# Design review: a minibinder against a regulator of nucleoside diphosphate kinase

Target, a regulator of nucleoside diphosphate kinase from Sphingomonadaceae: MTKLTSAERPPIYMIDTEADALSELAISAENRLPQVSELLLEEISRAIIFDADSIPDDVVTMLAIVQFRDEATGASRSAQLVYPCDADISQDRISILTPVGSGLIGLQRGQSILWPDRDGRKRFLTVVSVMRPSPSSVDPVGENLVDSQEGAQRAQTRG

Starting binder, 65 residues: MSERQRRRMFLFKILIRVIRLYQQGKEGEARALIRSLSPENLEEFKKLVERYGENFGIDLKELLQ

Folding the sequences together gives this model.
Amino acid sequence: MTKLTSAERPPIYMIDTEADALSELAISAENRLPQVSELLLEEISRAIIFDADSIPDDVVTMLAIVQFRDEATGASRSAQLVYPCDADISQDRISILTPVGSGLIGLQRGQSILWPDRDGRKRFLTVVSVMRPSPSSVDPVGENLVDSQEGAQRAQTRG
Amino acid sequence: MSERQRRRMFLFKILIRVIRLYQQGKEGEARALIRSLSPENLEEFKKLVERYGENFGIDLKELLQ
């Protein structure tokens, strides 16, 4: 088997359960966001898949806070990579279903990828640093759909 | 979500597992997973292989034998 990795697309890494979830998300969005959906499916199909326990801490995974540089402007930015329902540009939360978000997933600190913007113009994005959330800081209500479930209101009155 | 999309989601997860098994040198396990697919699912899986298999440079025709 011959595998060629171009200087424009470094190898990427993904947690197995995230690869599954992101493929579902990409396919579900294919009619509304066909370009980003296909870009994300291509990245998933070429990723080196790890268990959550074995993936290095400096790889961009979902919910990571990423410092990255856009080489076209030289600007550095910090953003959290999130699912679409949690996106909020004013809070520096970038949806995975955006050109920047889909380009960052799976990159390791120091890696660069040649990636299209919304107009299809390609430029390098470079990961400067990655900070992944601790498991204990993950709030079950961080997803926007929790208002339909009633189980949480019982916990506050236990004496 | 359509029946077609639901089938594609399932089969893309199978593709991910096949690629991982192949990269690990576990080709027999990858073939066994493919052989477990129904005829209708196998037909759709072959389309995914043709579309995405070039990303790895894997000769997936060999796996489908």

The site is mostly helical, spanning target A19 to N31 and E38 to R46, with a strand at I48 to F50 beside it. Target A19, I27, L41, I44 and I49 offer a hydrophobic surface, accompanied by the acidic D20, E24, E30, E38, E42 and D51. The starting binder meets it with helix 1 (Q5, R8, M9, F12, K13, I16, I19, R20) and helix 3 (R51, Y52, N55, F56).

All structures and effects on binding described here are computed by a model, and none is measured. Each step makes one or two replacements in the template, meaning the best design so far.

Step 1. N55Y replaces a helix 3 asparagine that hydrogen-bonds to target S45. The variant scores far below the template and is dropped. The model cannot place it on the target reliably, so there are no new contacts to interpret. One possibility is that the larger ring finds too little room in this version of the binder.

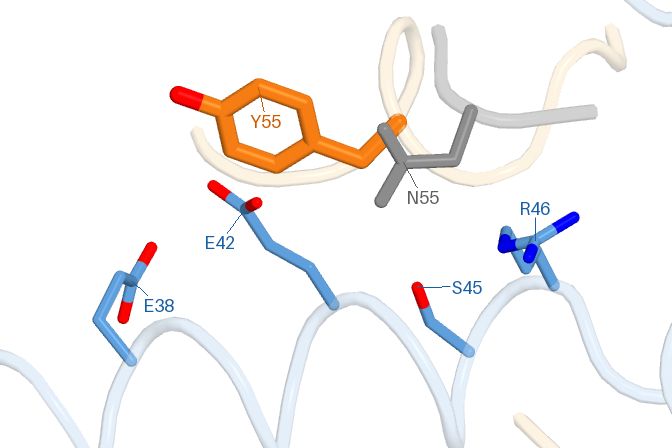
N55Y laid onto the template's pose near target E38, E42, S45 and R46, with the old side chain gray, the new one orange and target residues blue. Dashes in these pictures mark polar contacts in a single prediction; the description keeps to bonds found in a majority of the models.

Step 2. F12W enlarges the helix 1 ring that rests against target S23, I27, L41 and I44. This is expected to be a much weaker binder, and F12 stays. The tryptophan keeps those partners, reaches S45 and hydrogen-bonds to S23, but binder Q5 loses its bond to target E30, binder M9 leaves S28 and binder K13 leaves D20. The bulkier ring probably shifts the helix at its neighbors' expense.

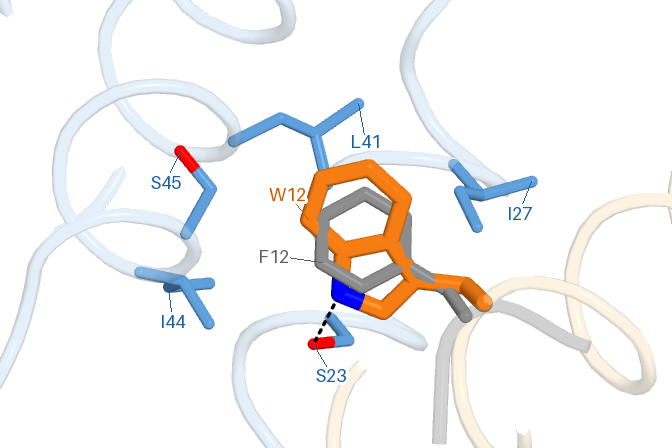
F12W with target S23, I27, L41, I44 and S45.

Step 3. I19M changes a helix 1 residue lying against target S45. The replacement is computed to be favorable and enters the template. Methionine touches the same serine, so the contacts do not explain the gain, though an unbranched, flexible chain may settle there more easily.

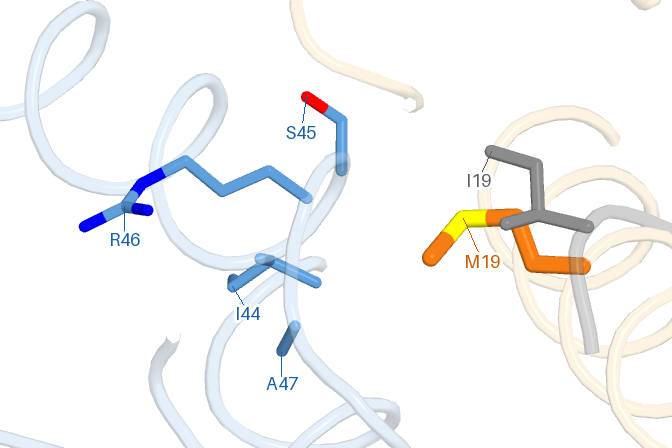
I19M with target I44, S45, R46 and A47.

Step 4. L15F puts a ring at a helix 1 position with no consistent target contact. It ranks about level with the template, which keeps L15. The phenylalanine reaches target S45, but further packing on this small polar residue seems to add little.

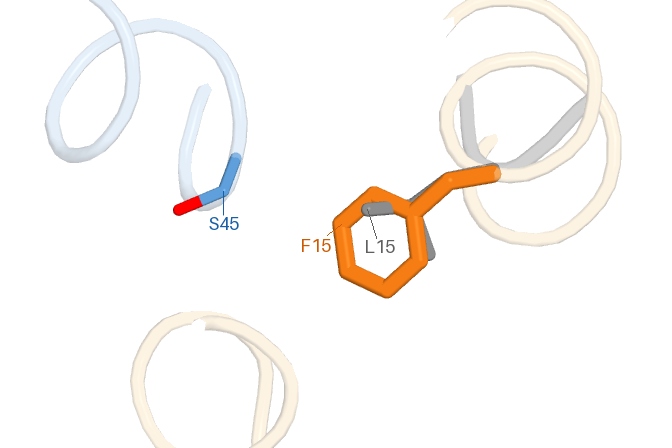
L15F beside target S45.

Step 5. N55Y is tried on the template carrying M19, where the asparagine only grazes target R9, E42, S45 and R46. The variant ranks far lower and is set aside. Again no dependable bound structure emerges. Since N55 makes so little contact here, the penalty more likely comes from adding tyrosine than from losing asparagine.

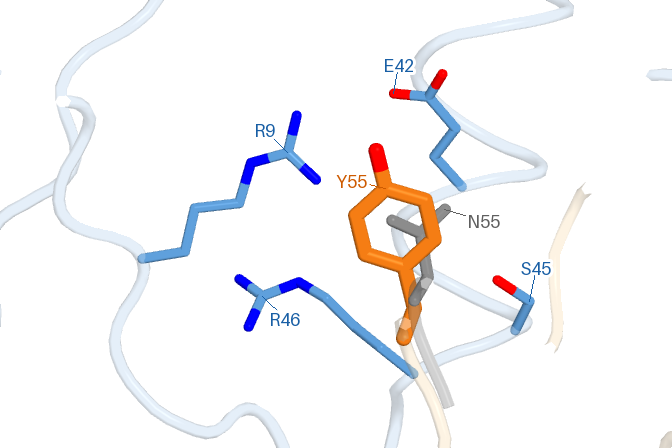
N55Y with target R9, E42, S45 and R46.

Step 6. M9R introduces a charge where the helix 1 methionine lies across target E24, I27 and S28. It is expected to hurt, so M9 remains. Arginine forms a salt bridge with E24 and still touches I27, but loses S28. An exposed ion pair, competing with water, may not repay the loss of methionine's nonpolar fit.

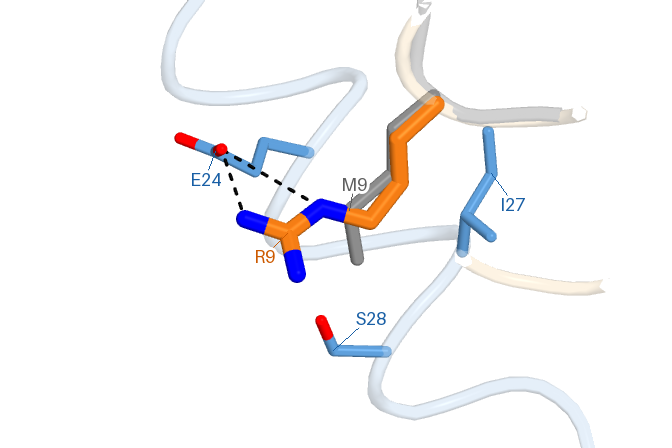
M9R with target E24, I27 and S28.

Step 7. R8L/F56S alters both contact helices. Binder R8 touches target I27 and forms a salt bridge with E30, while binder F56 only brushes target S45. The pair scores above the template, and both replacements are carried forward. L8 keeps the I27 contact, binder R4 takes over the bridge to E30, and S56 has only slight contact with S45 and R46. Binder F12 no longer rests on I27. Leucine may suit that hydrophobic residue, or removing a little-used ring may ease the fit of helix 3, but neither replacement is tested alone.

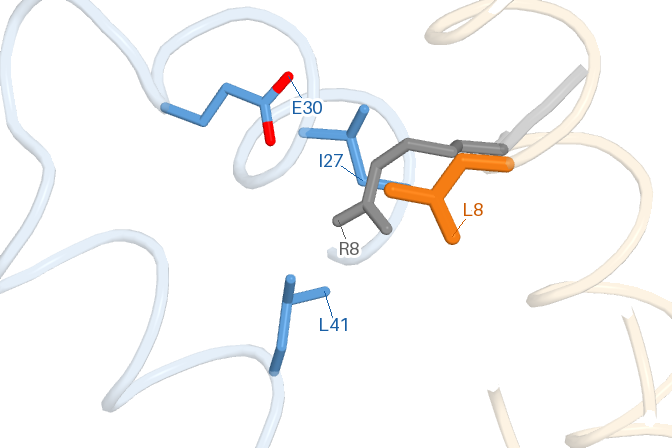
R8L with target I27, E30 and L41.

Step 8. F12Q puts a polar amide in place of the ring that now contacts target S23, L41 and I44. The change is computed to be strongly unfavorable and is discarded. The model finds no convincing docked arrangement, which suggests that the interface depends on nonpolar cover over L41 and I44.

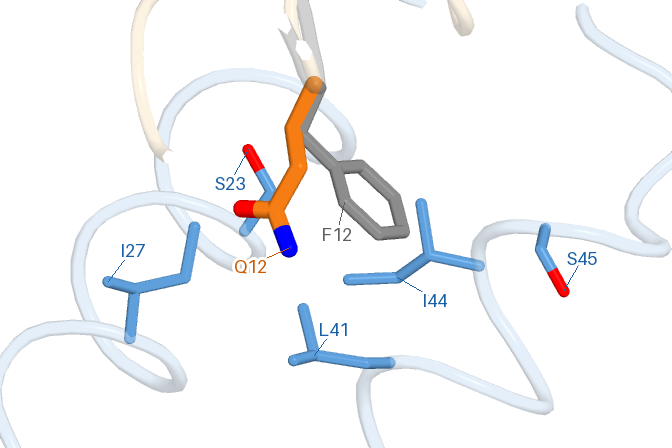
F12Q laid onto the template's pose, with target S23, I27, L41, I44 and S45.

Step 9. Q23M replaces a helix 1 glutamine that, in this template, hydrogen-bonds to the backbone of target A47 and I49 and leans on I48. It scores far below the template, and Q23 is retained. Methionine keeps the I48 contact but cannot make those bonds. Binder K13 also loses target D20, and binder I16 loses I49. The two side chains are similar in size, so the amide is probably what fastens this end of the helix to the strand.

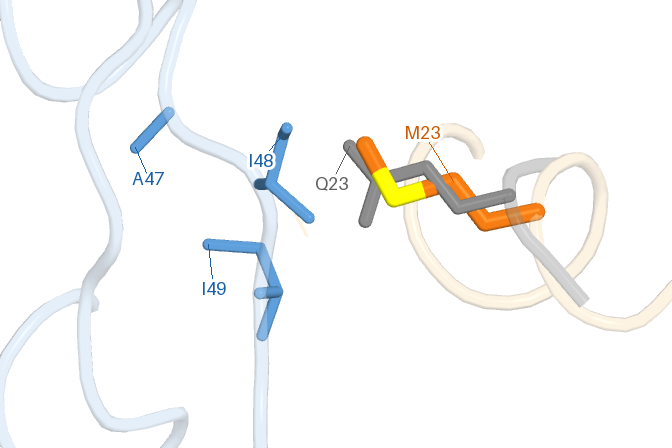
Q23M with target A47, I48 and I49.

Step 10. E54P/N55Y changes adjacent helix 3 residues. E54 has no lasting target contact, and N55 skims target R9, E42, S45 and R46. The variant scores about the same as the template and is not adopted. P54 comes just within reach of target K3, while Y55 hydrogen-bonds to E42 and sits against E42 and R46. The tyrosine that was so costly in steps 1 and 5 is tolerated here. Proline may reshape the helix, or the earlier F56S may have made room, and this step cannot separate the two.

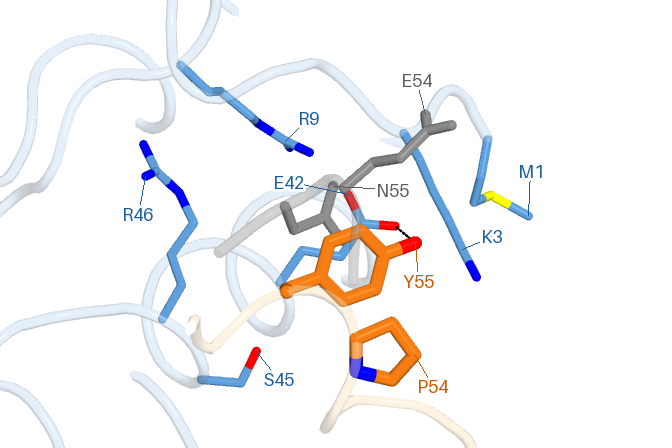
E54P/N55Y with target K3, R9, E42, S45 and R46.

Step 11. F12M/Y52I removes two binder rings: F12, over target S23, L41 and I44, and Y52 of helix 3, which hydrogen-bonds to target E38 and lies along E38, L41, E42 and S45. The result is expected to be a weaker binder, and the template stands. M12 misses I44. I52 loses E38, although it keeps the other partners and adds a backbone hydrogen bond with S45. Binder K13 and I16 lose target D20 and I49, respectively. Both new side chains probably fill their sites less well, but their shares of the loss are unknown.

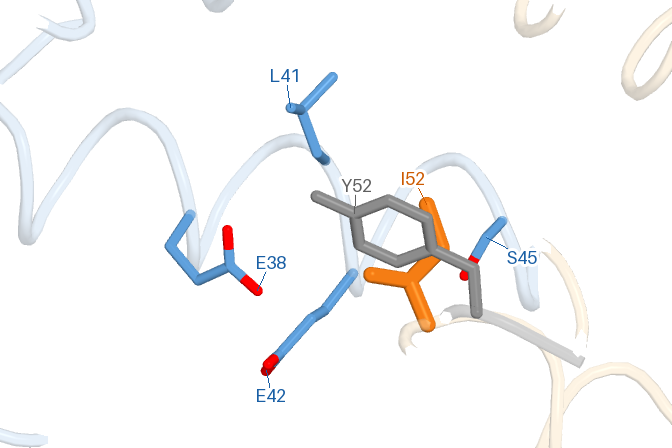
Y52I with target E38, L41, E42 and S45.

Step 12. M9Y brings an aromatic ring to the position spanning target E24, I27 and S28. It ranks lower and is not kept. Tyrosine touches only E24, binder K13 loses its salt bridge to that residue, and binder M19 loses a contact it makes with target I49 in this template. Together with step 6, this suggests that the spot suits a flexible, uncharged chain.

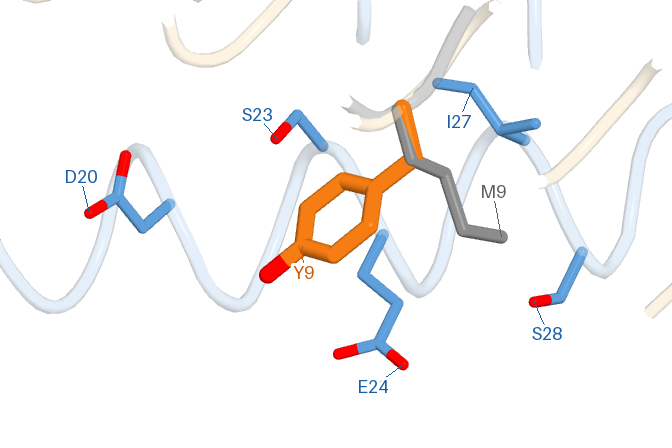
M9Y with target D20, S23, E24, I27 and S28.

Step 13. K13R exchanges one basic residue for another in helix 1, where lysine touches target D20 and pairs with E24. The effect is computed to be roughly neutral, so K13 stays. Arginine preserves the salt bridge but gives up D20, and binder F12 regains target I27. Either positive side chain appears able to serve E24.

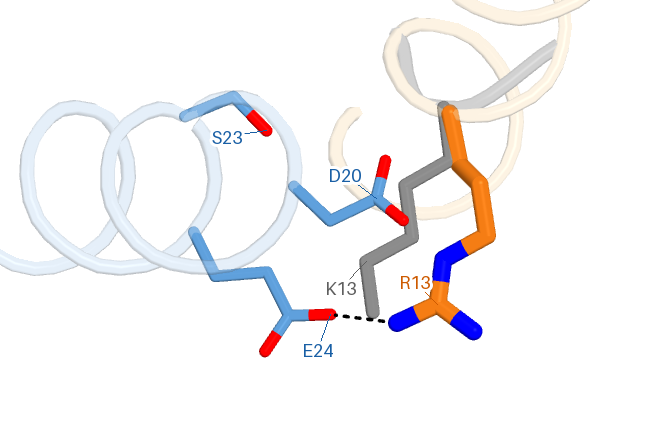
K13R with target D20, S23 and E24.

Step 14. L8M lengthens the helix 1 side chain resting on target I27. It ranks alongside the template, which retains L8. Methionine makes the same contact, so the exact shape of the nonpolar chain seems to matter little here.

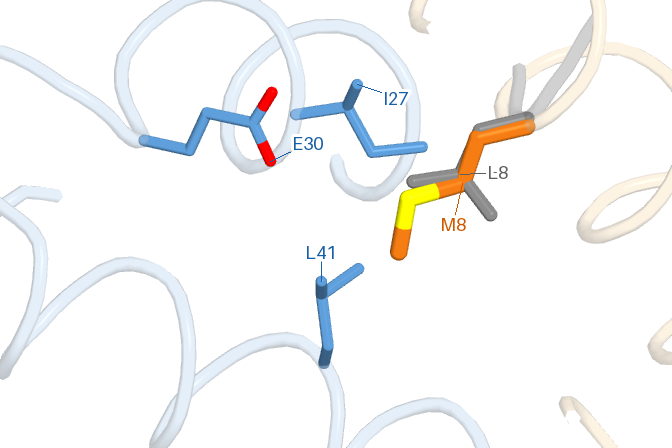
L8M with target I27, E30 and L41.

Step 15. K13Y/I16G replaces the lysine that engages target D20 and E24, along with the helix 1 isoleucine nestled among target A19, I44 and I49. The pair is expected to hurt greatly and is dropped. No reliable complex is predicted. Tyrosine removes a complementary charge, while glycine would leave hydrophobic surface uncovered and tends to destabilize helices. Either or both could be responsible.

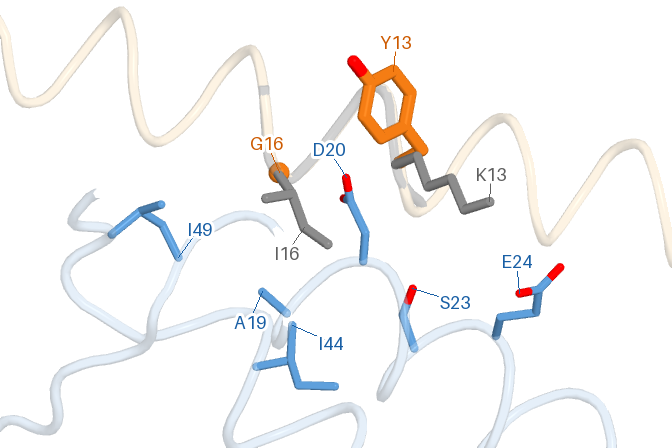
K13Y/I16G laid onto the template's pose, with target A19, D20, E24, I44 and I49.

Step 16. Y52R places a positive charge where the tyrosine bonds to target E38 and also covers L41, E42 and S45. It scores below the template, and Y52 remains. Despite the nearby glutamates, arginine engages only S45, touching it and bonding to its backbone. Binder R51 loses its bridge to E38, and helix 1 trades several contacts, including the loss of the bond from Q23 to target A47. The flat ring and its hydroxyl seem to suit this surface better than added charge does.

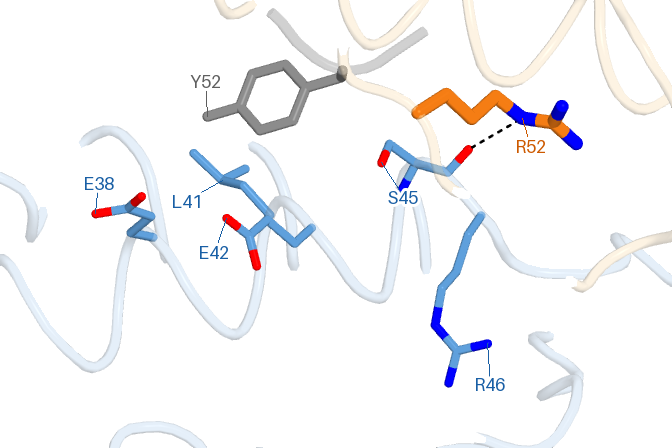
Y52R with target E38, L41, E42, S45 and R46.

Step 17. M9Y/R51S changes the methionine on target E24, I27 and S28 and the helix 3 arginine paired with target E38. The combination is computed to be unfavorable and is left behind. Y9 again touches only E24, binder K13 again loses its salt bridge, and S51 makes no persistent contact. M9Y ranks lower by itself, so the value of R51 remains unclear.

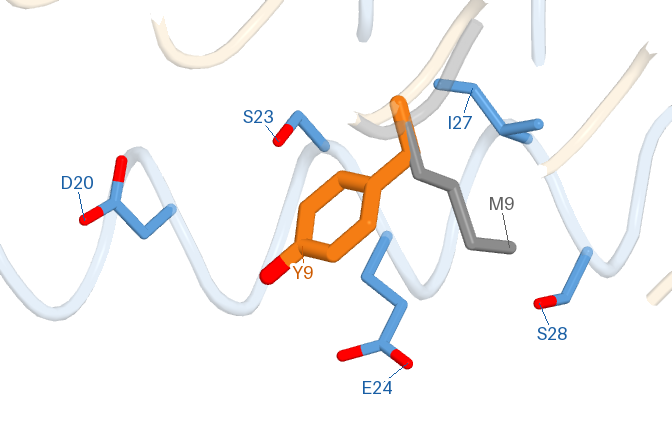
M9Y with target D20, S23, E24, I27 and S28.

Step 18. F12H/R20E alters the ring over target S23, L41 and I44, plus a helix 1 arginine that bonds to the backbone of target I49, lies against I49 and F50, and pairs with D51. The variant ranks far lower, leaving the template unchanged. Its placement is too uncertain to yield contacts. Histidine brings polarity to a hydrophobic patch and glutamate would face the like charge of D51, so both plausibly contribute.

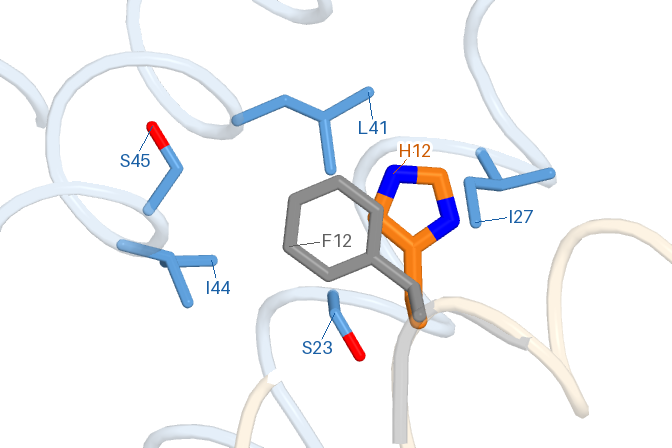
F12H laid onto the template's pose, with target S23, I27, L41, I44 and S45.

The best design is the template from step 7, which carries R8L/I19M/F56S. It ranks far higher than the starting binder, and its interface is predicted with confidence.

Final sequence: MSERQRRLMFLFKILIRVMRLYQQGKEGEARALIRSLSPENLEEFKKLVERYGENSGIDLKELLQ

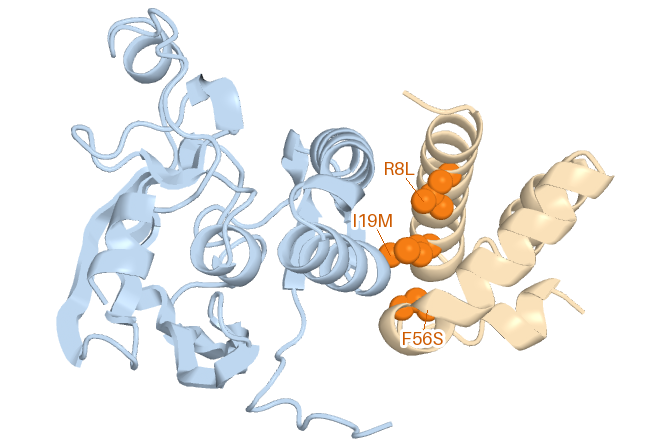
The final complex, with the target pale blue, the binder pale orange and the side chains that differ from the start as orange spheres.

The predictions favor a binder helix that covers the target's hydrophobic surface and hydrogen-bonds to the backbone at the neighboring strand. The clearest preferences are phenylalanine at binder position 12, over target L41 and I44, and glutamine at 23, bonded to target A47 and I49. Methionine at 9 suits target E24, I27 and S28, and tyrosine at 52 suits the stretch from target E38 to S45. A hydrophobic residue at 16, lysine or arginine at 13 and arginine at 20 also look worth keeping, though the cost of losing them is seen only in paired replacements.

There is more latitude elsewhere in the binder. Position 8 takes leucine or methionine, with R4 supplying the charge for target E30. Position 19 favors methionine over isoleucine, and 56 need not be aromatic, at least alongside L8. The predictions argue against a larger or polar residue at 12, loss of the amide at 23, tyrosine at 9, and trading the packing at 9 or 52 for arginine merely because acidic residues are near. Tyrosine at 55 is tolerated in only one of the backgrounds tried, and brings no predicted gain there.